User: The target is an HTH crp-type domain-containing protein from Lactobacillaceae.

Target sequence: MHSALQQIGLFLLYCAHEHIPITREKITYEVDTSYRNINRVLKKLADINVIQINRSIIKITDFQTLQQIVETED

Starting nanobody, numbered sequentially along its chain: QWQLVESGGGLVQAGGSLRLSCTASGFTVSRKIMGWYRQTAGNEREWVAFINSNGFTNYADSVKGRFTISRDNAKNTVYLQMNSLKPEDTAVYYCATIRPAGSDDGSWGQGTPVTVSS

Folding the sequences together gives this model.
């Protein structure tokens, strides 16, 4: 069982590893959590420059820190 | 049980420098992602910088090239070296662990106020 942060973070890392472009729409379809949780998590990650969001396109800008965030989830 | 105590703030002229300190008790700073936030009256706290457990750093765009976050593990202390200060850097500065999924309530210290005059 995974928290919303872990589910979203693991999906982002999977997409990056597989070279799959990441969109907000894709996260909404593939991750089993609420739209509100998705937006909350994405905003928090973007606010600390771990990801960048341009319209609906998401880029991971700090892979190592994203991994630490997912792994150190309390 | 966990405490973070910020210090080093003050009044400085634009273009000046300050070094902020954050000493932790109850946990080891090198095992956490440690960050600095700042807050002006009537606004939400904004992230400034972090240092992750591997020692890699990241900064908000507004402070890149001017601020440097660092860590002294022996003193369990995190620093923020602020150079080329601008009036818009005026805020109360807080250190914290970076916990995007966690609660923000009750985990903040008093902060250390910084005033940059033009």
């Amino acid at each position: 069982m995974h928290s919303a942060l872990q589910q979203i973070g693991l999906f982002l890392l999977y997409c990056a590893h597989e070279h799959i472009p990441i969109t907000r729409e894709k996260i909404t379809y593939e991750v089993d959590t609420s739209y509100r949780n998705i937006n909350r998590v994405l905003k928090k990650l973007a606010d600390i420059n771990v990801i960048q969001i341009n319209r609906s396109i998401i880029k991971i800008t700090d892979f190592q820190t994203l991994q630490q965030i997912v792994e150190t989830e309390d | 049980q966990w405490q973070l105590v910020e210090s080093g703030g003050g009044l400085v002229q634009a273009g000046g420098s300050l070094r902020l300190s954050c000493t932790a008790s109850g946990f080891t700073v090198s095992r956490k992602i440690m960050g600095w936030y700042r807050q002006t009256a009537g606004n939400e706290r904004e992230w400034v910088a972090f240092i992750n457990s591997n020692g890699f750093t990241n900064y908000a765009d507004s402070v890149k090239g001017r601020f440097t976050i660092s860590r002294d593990n022996a003193k369990n202390t995190v620093y923020l070296q602020m150079n080329s200060l601008k009036p818009e850097d005026t805020a109360v500065y807080y250190c914290a662990t970076i916990r995007p999924a966690g609660s923000d309530d009750g985990s903040w210290g008093q902060g250390t106020p910084v005033t940059v005059s033009s």

Every structure and binding outcome here is computed, not measured.

What does S53L do?

Reply: S53L is predicted to improve binding greatly, and this candidate becomes the best design so far. In the binder's CDR2, Ser53 hydrogen-bonds to target Gln68 through both backbone and side chain. Leucine keeps the backbone bond and rests its side chain against Gln68, which suggests that covering this glutamine is worth more than the serine's polar contact.

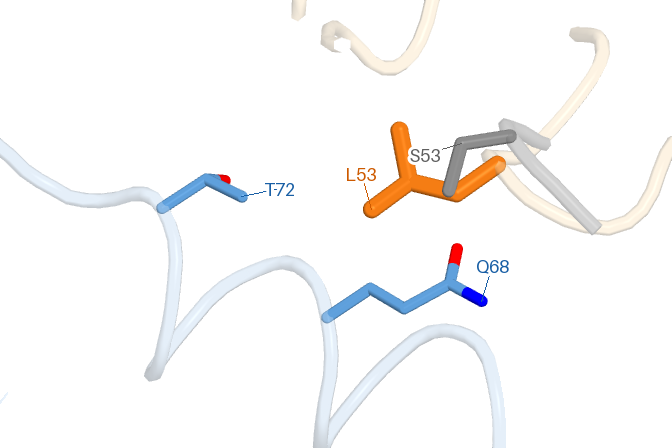
S53L beside target Gln68 and Thr72, with the old side chain gray, the new one orange and target residues blue. Here and below, any dashes link polar atoms that lie close in one sampled model; the text counts only contacts that most of the models share.

User: What about N54S with F56P?

Reply: Computed binding goes down sharply with N54S and F56P, so neither is kept. Both original CDR2 residues lie against target Gln64, whereas the mutant cannot be placed reliably. Proline restricts the backbone and may distort the loop, but its effect cannot be separated from that of shortening Asn54.

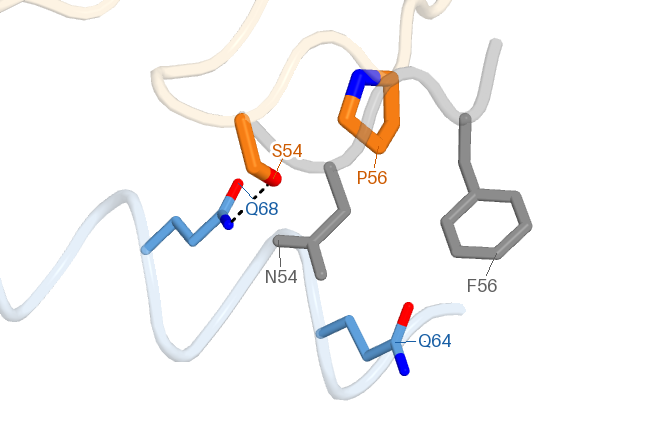
N54S and F56P with target Gln64 and Gln68.

User: How does R99V fare?

Reply: R99V scores level with the best design so far and is set aside. In that design, CDR3 Arg99 has no consistent partner, and valine only grazes target Lys44 and Asp74. There seems to be little to lose or gain in this setting.

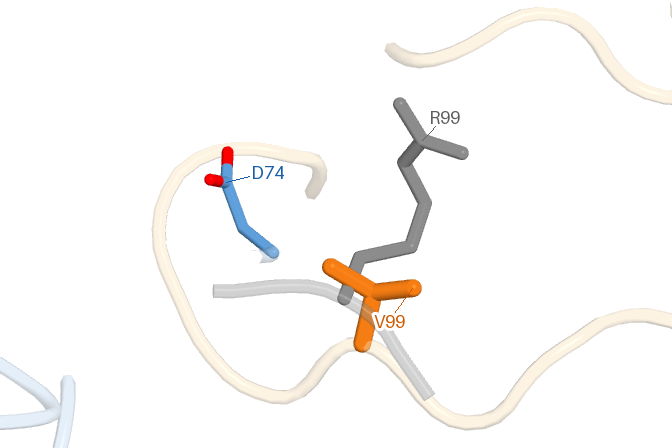
R99V near target Asp74.

User: And P100A?

Reply: P100A leaves computed binding about the same, so proline stays. This CDR3 position trades faint contacts with target Leu5 and Lys44 for one with Asp74. Binder Lys32 gains a salt bridge to target Asp74 and a hydrogen bond to the Glu73 backbone, while binder Arg99 bonds to the target's Thr72 backbone. The contacts do not explain why these additions bring no benefit.

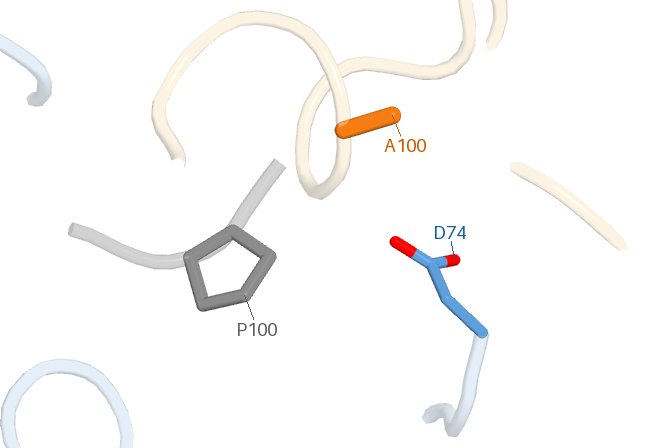
P100A near target Asp74, with the old binder laid onto the new pose.

User: What happens with Y59D?

Reply: The predicted effect of Y59D is neutral, and it is not carried forward. Tyr59 in CDR2 hydrogen-bonds to target Asn49 through its backbone, and aspartate does the same. A main-chain contact can survive a very different side chain, which probably explains the tolerance.

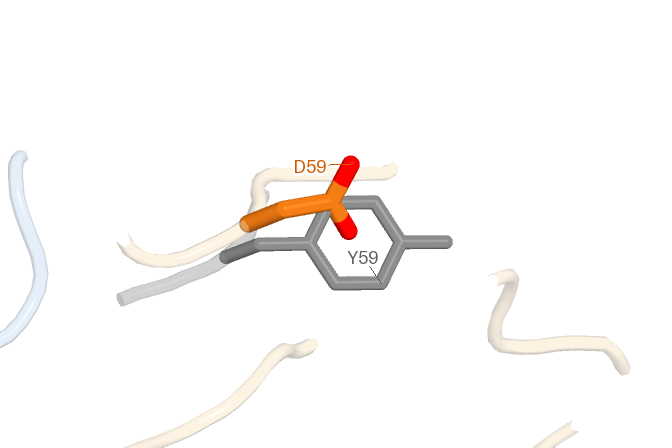
Y59D, with no target residue close enough to be drawn.

User: How about F50D plus P100L?

Reply: F50D with P100L is strongly disfavored by the calculation and is dropped. Binder Phe50, in CDR2, covers target Ile48, Val50 and Thr65, while CDR3 Pro100 only brushes the target. The mutant has no dependable bound arrangement. Putting a charge against a largely nonpolar patch is a plausible cause, although Leu100 may contribute.

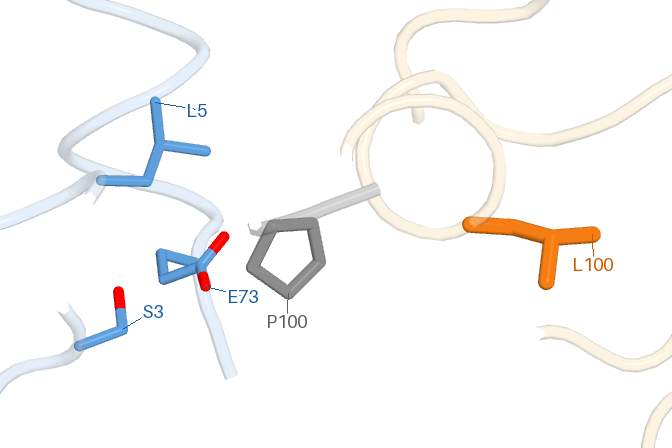
P100L with target Ser3, Leu5 and Glu73, the variant laid onto the earlier design's pose.

User: What does N52Y do?

Reply: N52Y scores far below the best design so far, so asparagine stays. Asn52 in CDR2 hydrogen-bonds to target Gln64 and Thr65 and sits against Gln68. With tyrosine, the binder's placement becomes uncertain. The small amide probably fits this polar site in a way a bulky ring cannot reproduce.

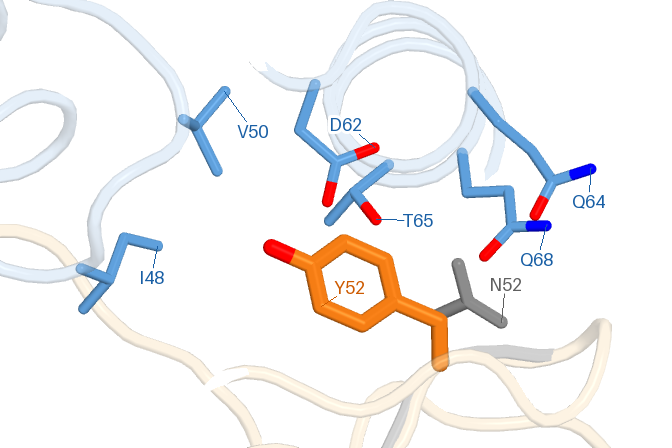
N52Y laid onto the earlier design's pose, with target residues including Gln64, Thr65 and Gln68.

User: And Y59I together with G102L?

Reply: Computed binding goes up with Y59I and G102L, which join S53L in the best design so far. In CDR3, Gly102 only skims target Arg40 and Lys44, but leucine nestles among Leu5, Lys44, Ile48 and Ile69. In CDR2, Ile59 loses the backbone bond to target Asn49. Elsewhere, binder Asn58 settles against that asparagine, and binder Asn54 and Arg99 gain hydrogen bonds to target Gln64 and the Ile69 backbone, respectively. Filling a hydrophobic patch is the likelier source of the gain, though neither mutation is isolated.

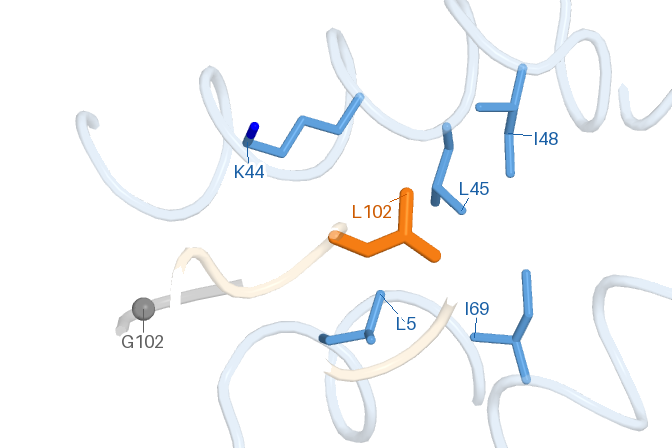
G102L among target Leu5, Lys44, Leu45, Ile48 and Ile69, with the old binder laid onto the new pose.

User: What about R31A with N52F?

Reply: R31A with N52F has a strongly negative predicted effect, and both are discarded. CDR1 Arg31 makes only glancing contact with target Thr72, whereas CDR2 Asn52 hydrogen-bonds to target Gln64 and Thr65. No reliable complex emerges for the mutant. Phenylalanine's side chain cannot make those bonds, and the N52Y result points toward position 52, without clearing R31A.

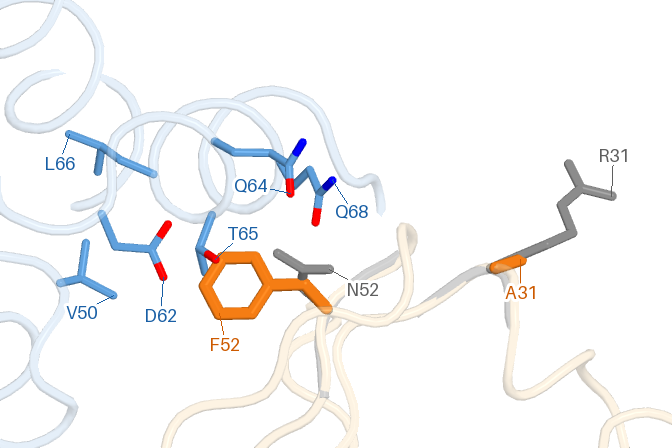
N52F and R31A laid onto the earlier design's pose, with target residues including Gln64, Thr65 and Gln68.

User: How do N58E and L102Y fare?

Reply: N58E and L102Y together are predicted to impair binding severely and are not kept. CDR2 Asn58 touches and hydrogen-bonds to target Asn49, while glutamate instead brings a negative charge near target Asp62. In CDR3, Tyr102 gives up leucine's hydrophobic contacts and just grazes target Lys44. Binder Pro100 gains contact with target Leu45 and Ile69, but binder Arg99 loses its bonds to the Ile69 and Thr72 backbones. Both charge repulsion and a poorly fitting ring could be responsible.

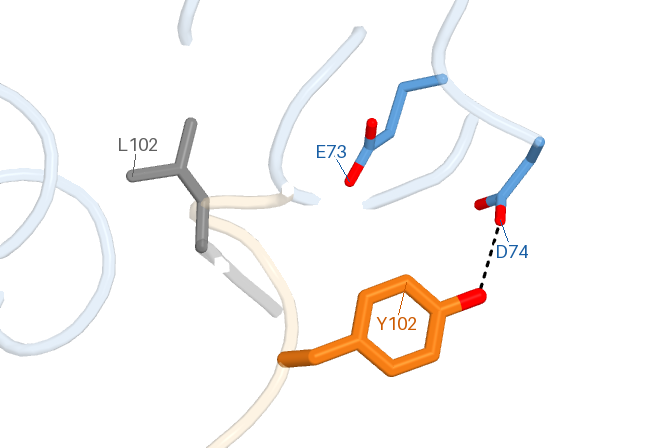
L102Y with target Glu73 and Asp74, the old binder laid onto the new pose.

User: What does F56L change?

Reply: F56L makes little difference to computed binding and is left out. Phe56 in CDR2 now touches target Gln64 only lightly, and leucine is similarly loose against Asp62 and Gln64. Binder Asn54 loses its hydrogen bond to Gln64 without an evident net cost. The aromatic ring appears dispensable.

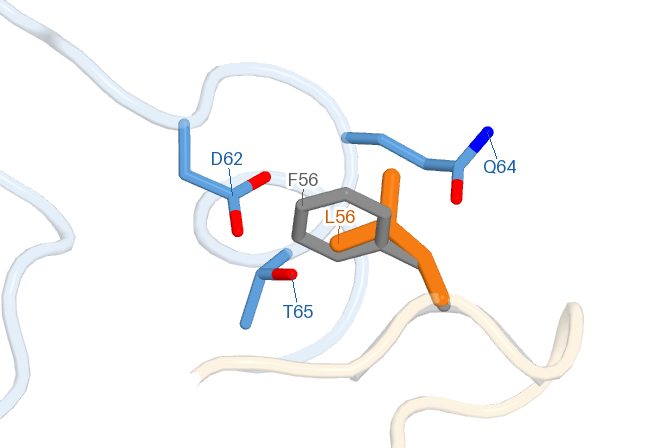
F56L near target Asp62, Gln64 and Thr65.

User: And K32H with I33L?

Reply: The candidate with K32H and I33L roughly ties the best design so far, which stays unchanged. In CDR1, Lys32 hydrogen-bonds to the backbone of target Glu73, while histidine bonds to Asp74. Binder Leu33 lies against target Gln68 and Ile69 just as isoleucine does. Each replacement seems to fill a similar role, one polar and one hydrophobic.

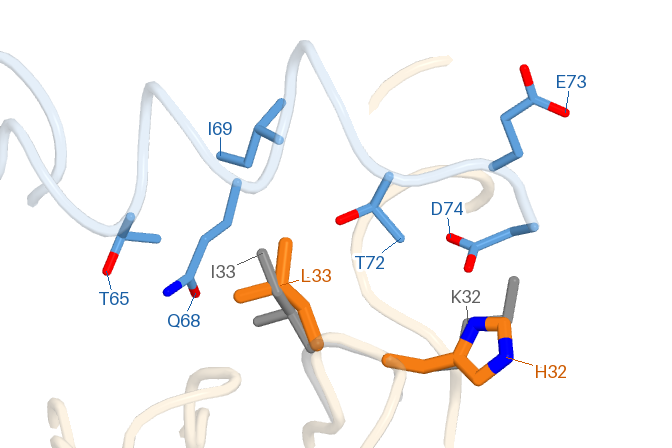
K32H and I33L with target residues including Gln68, Ile69, Glu73 and Asp74.

User: What happens with L53Y?

Reply: Computed binding goes down with L53Y, so leucine is retained. Either CDR2 residue makes the backbone bond to target Gln68 and leans against it, while binder Arg99 shifts its packing from target Thr72 to Glu73. These contacts do not clearly explain the loss, but a medium aliphatic side chain may fit better than a large ring.

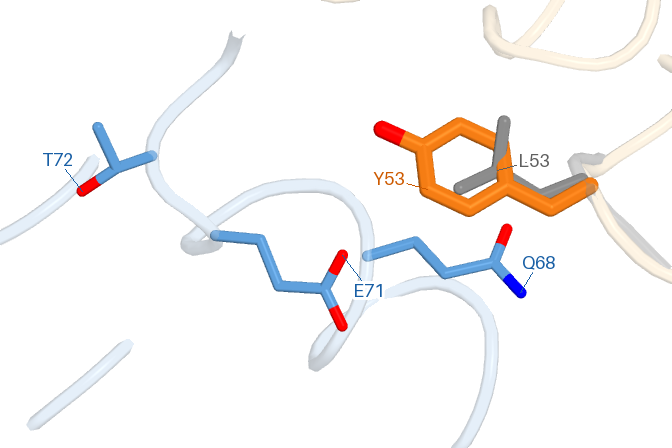
L53Y beside target Gln68, Glu71 and Thr72.

User: How about F56K?

Reply: F56K is neither favored nor disfavored by the calculation and is not adopted. Lysine replaces this CDR2 position's light touch on target Gln64 with packing and a salt bridge to Asp62. Pairing charges costs them some of their contact with water, which may cancel the gain.

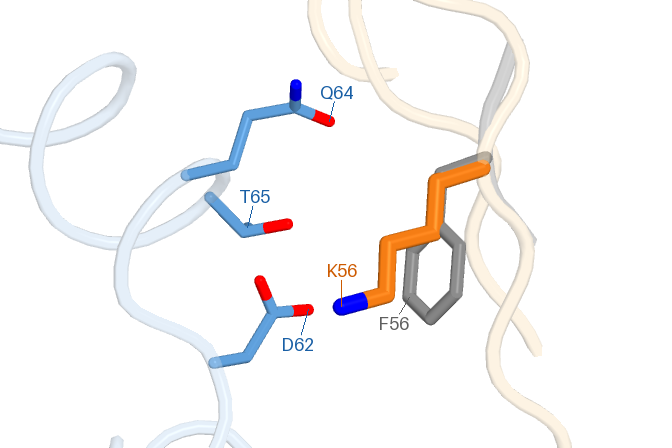
F56K with target Asp62, Gln64 and Thr65.

User: What does S103L do?

Reply: Predicted binding holds steady with S103L, and serine stays. Ser103 in CDR3 brushes target Leu5 and Arg40. Leucine makes fuller contact with Leu5, but the binder's framework Trp47 loses contact with target Asp47, so the changes may offset each other.

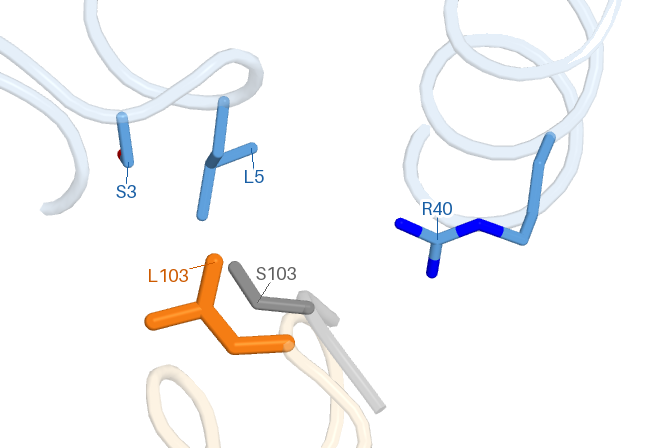
S103L near target Ser3, Leu5 and Arg40.

User: What about R99V and P100A together?

Reply: R99V with P100A scores above the best design so far and takes its place. CDR3 Arg99 hydrogen-bonds to the backbones of target Ile69 and Thr72, touches Thr72 and forms a salt bridge with Asp74. Valine instead rests against Ile69 and Asp74. Binder Ala100 turns proline's faint contact with Asp74 into a backbone hydrogen bond, and binder Thr97 also gains a bond to that aspartate.

Unlike proline, alanine has a backbone NH to donate, which may help the loop engage Asp74. Each mutation alone is neutral in the design lacking Ile59 and Leu102, so the gain could depend on the pairing, the newer background or both.

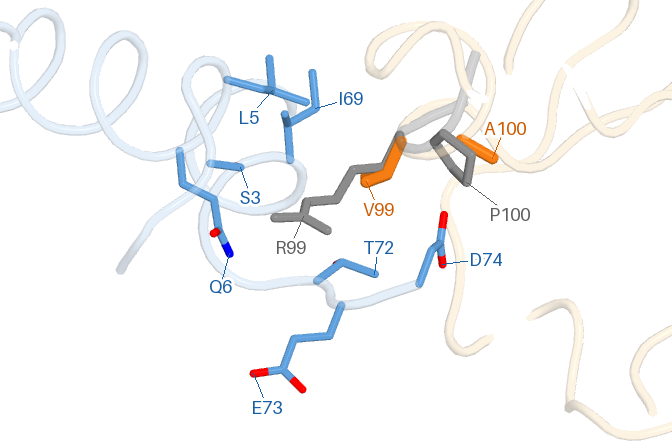
R99V and P100A with target residues including Leu5, Ile69, Thr72 and Asp74.

User: How does N52L fare?

Reply: The predicted effect of N52L is strongly negative, and it is rejected. Leucine in CDR2 still contacts target Gln64, Thr65 and Gln68, but without asparagine's hydrogen bonds. Binder Trp47 loses contact with target Asp47 and Asn49, and binder Phe50 with target Val50, although binder Leu102 gains target Leu45. Since leucine is close to asparagine in size, polarity appears to matter here beyond bulk alone.

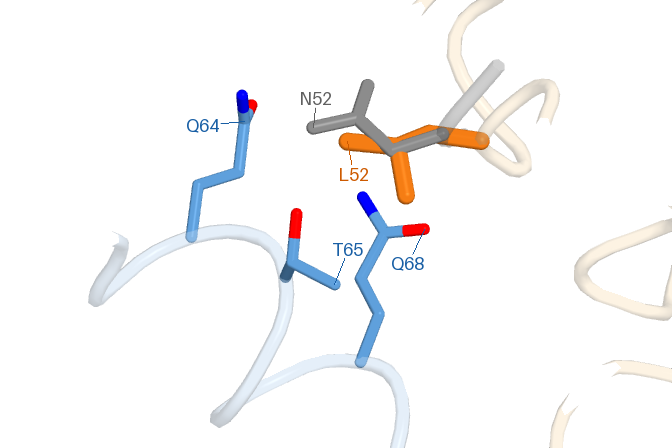
N52L against target Gln64, Thr65 and Gln68.

User: And T97D with I98V?

Reply: T97D and I98V leave computed binding essentially unchanged and are not carried forward. In CDR3, Asp97 lacks threonine's hydrogen bond to target Asp74, and Val98 keeps a faint contact with target Ile48 but not Ile69. Binder Trp2 and Lys32 also lose their contacts with Asp74, and Lys32 its bond to the target's Glu73 backbone. The contacts leave unexplained why these losses cost so little.

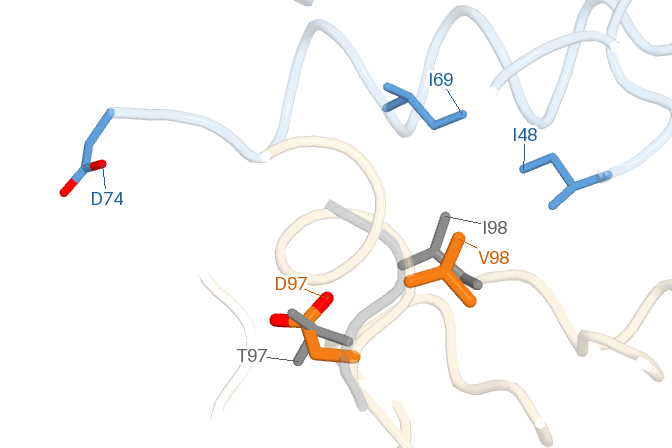
T97D and I98V with target Ile48, Ile69 and Asp74.

User: Which candidate ranks highest overall?

Reply: The one carrying S53L, Y59I, R99V, P100A and G102L. It scores far above the starting nanobody, and its interface is predicted with confidence.

Its sequence: QWQLVESGGGLVQAGGSLRLSCTASGFTVSRKIMGWYRQTAGNEREWVAFINLNGFTNIADSVKGRFTISRDNAKNTVYLQMNSLKPEDTAVYYCATIVAALSDDGSWGQGTPVTVSS

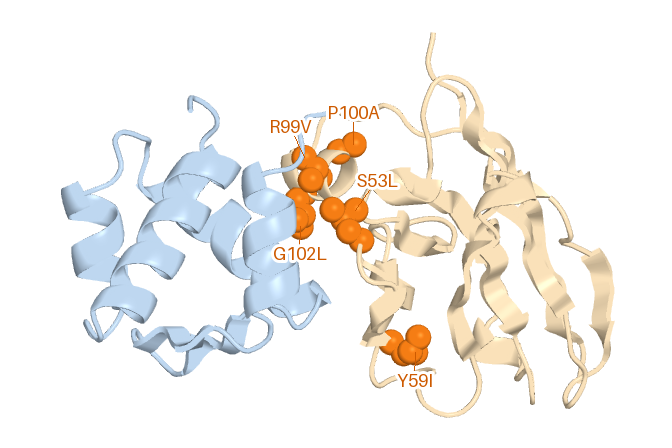
The whole final complex, with the target pale blue, the binder pale orange and side chains that differ from the start as orange spheres.

User: What does this target want from a binder?

Reply: The predictions favor a precise polar contact supported by hydrophobic packing. In CDR2, that means Asn52 hydrogen-bonding to target Gln64 and Thr65, and leucine at 53, in preference to serine or tyrosine, against target Gln68. Binder Trp47, Phe50 and Leu102 cover the surface around target Ile48, and binder Asn58 meets target Asn49. The evidence for positions 50, 58 and 102 comes from paired mutations, and for Trp47 from contacts alone. With Ile59 and Leu102 present, Val99 and Ala100 are favored together beside target Ile69 and Asp74.

Binder positions 32, 33, 56, 59, 97, 98 and 103 tolerate some change, and an added salt bridge or contact need not raise predicted binding. The clearest thing to avoid is an aromatic or hydrophobic residue at 52. The calculation also disfavors the combinations that put an acid at 50 or 58, proline at 56 or tyrosine at 102.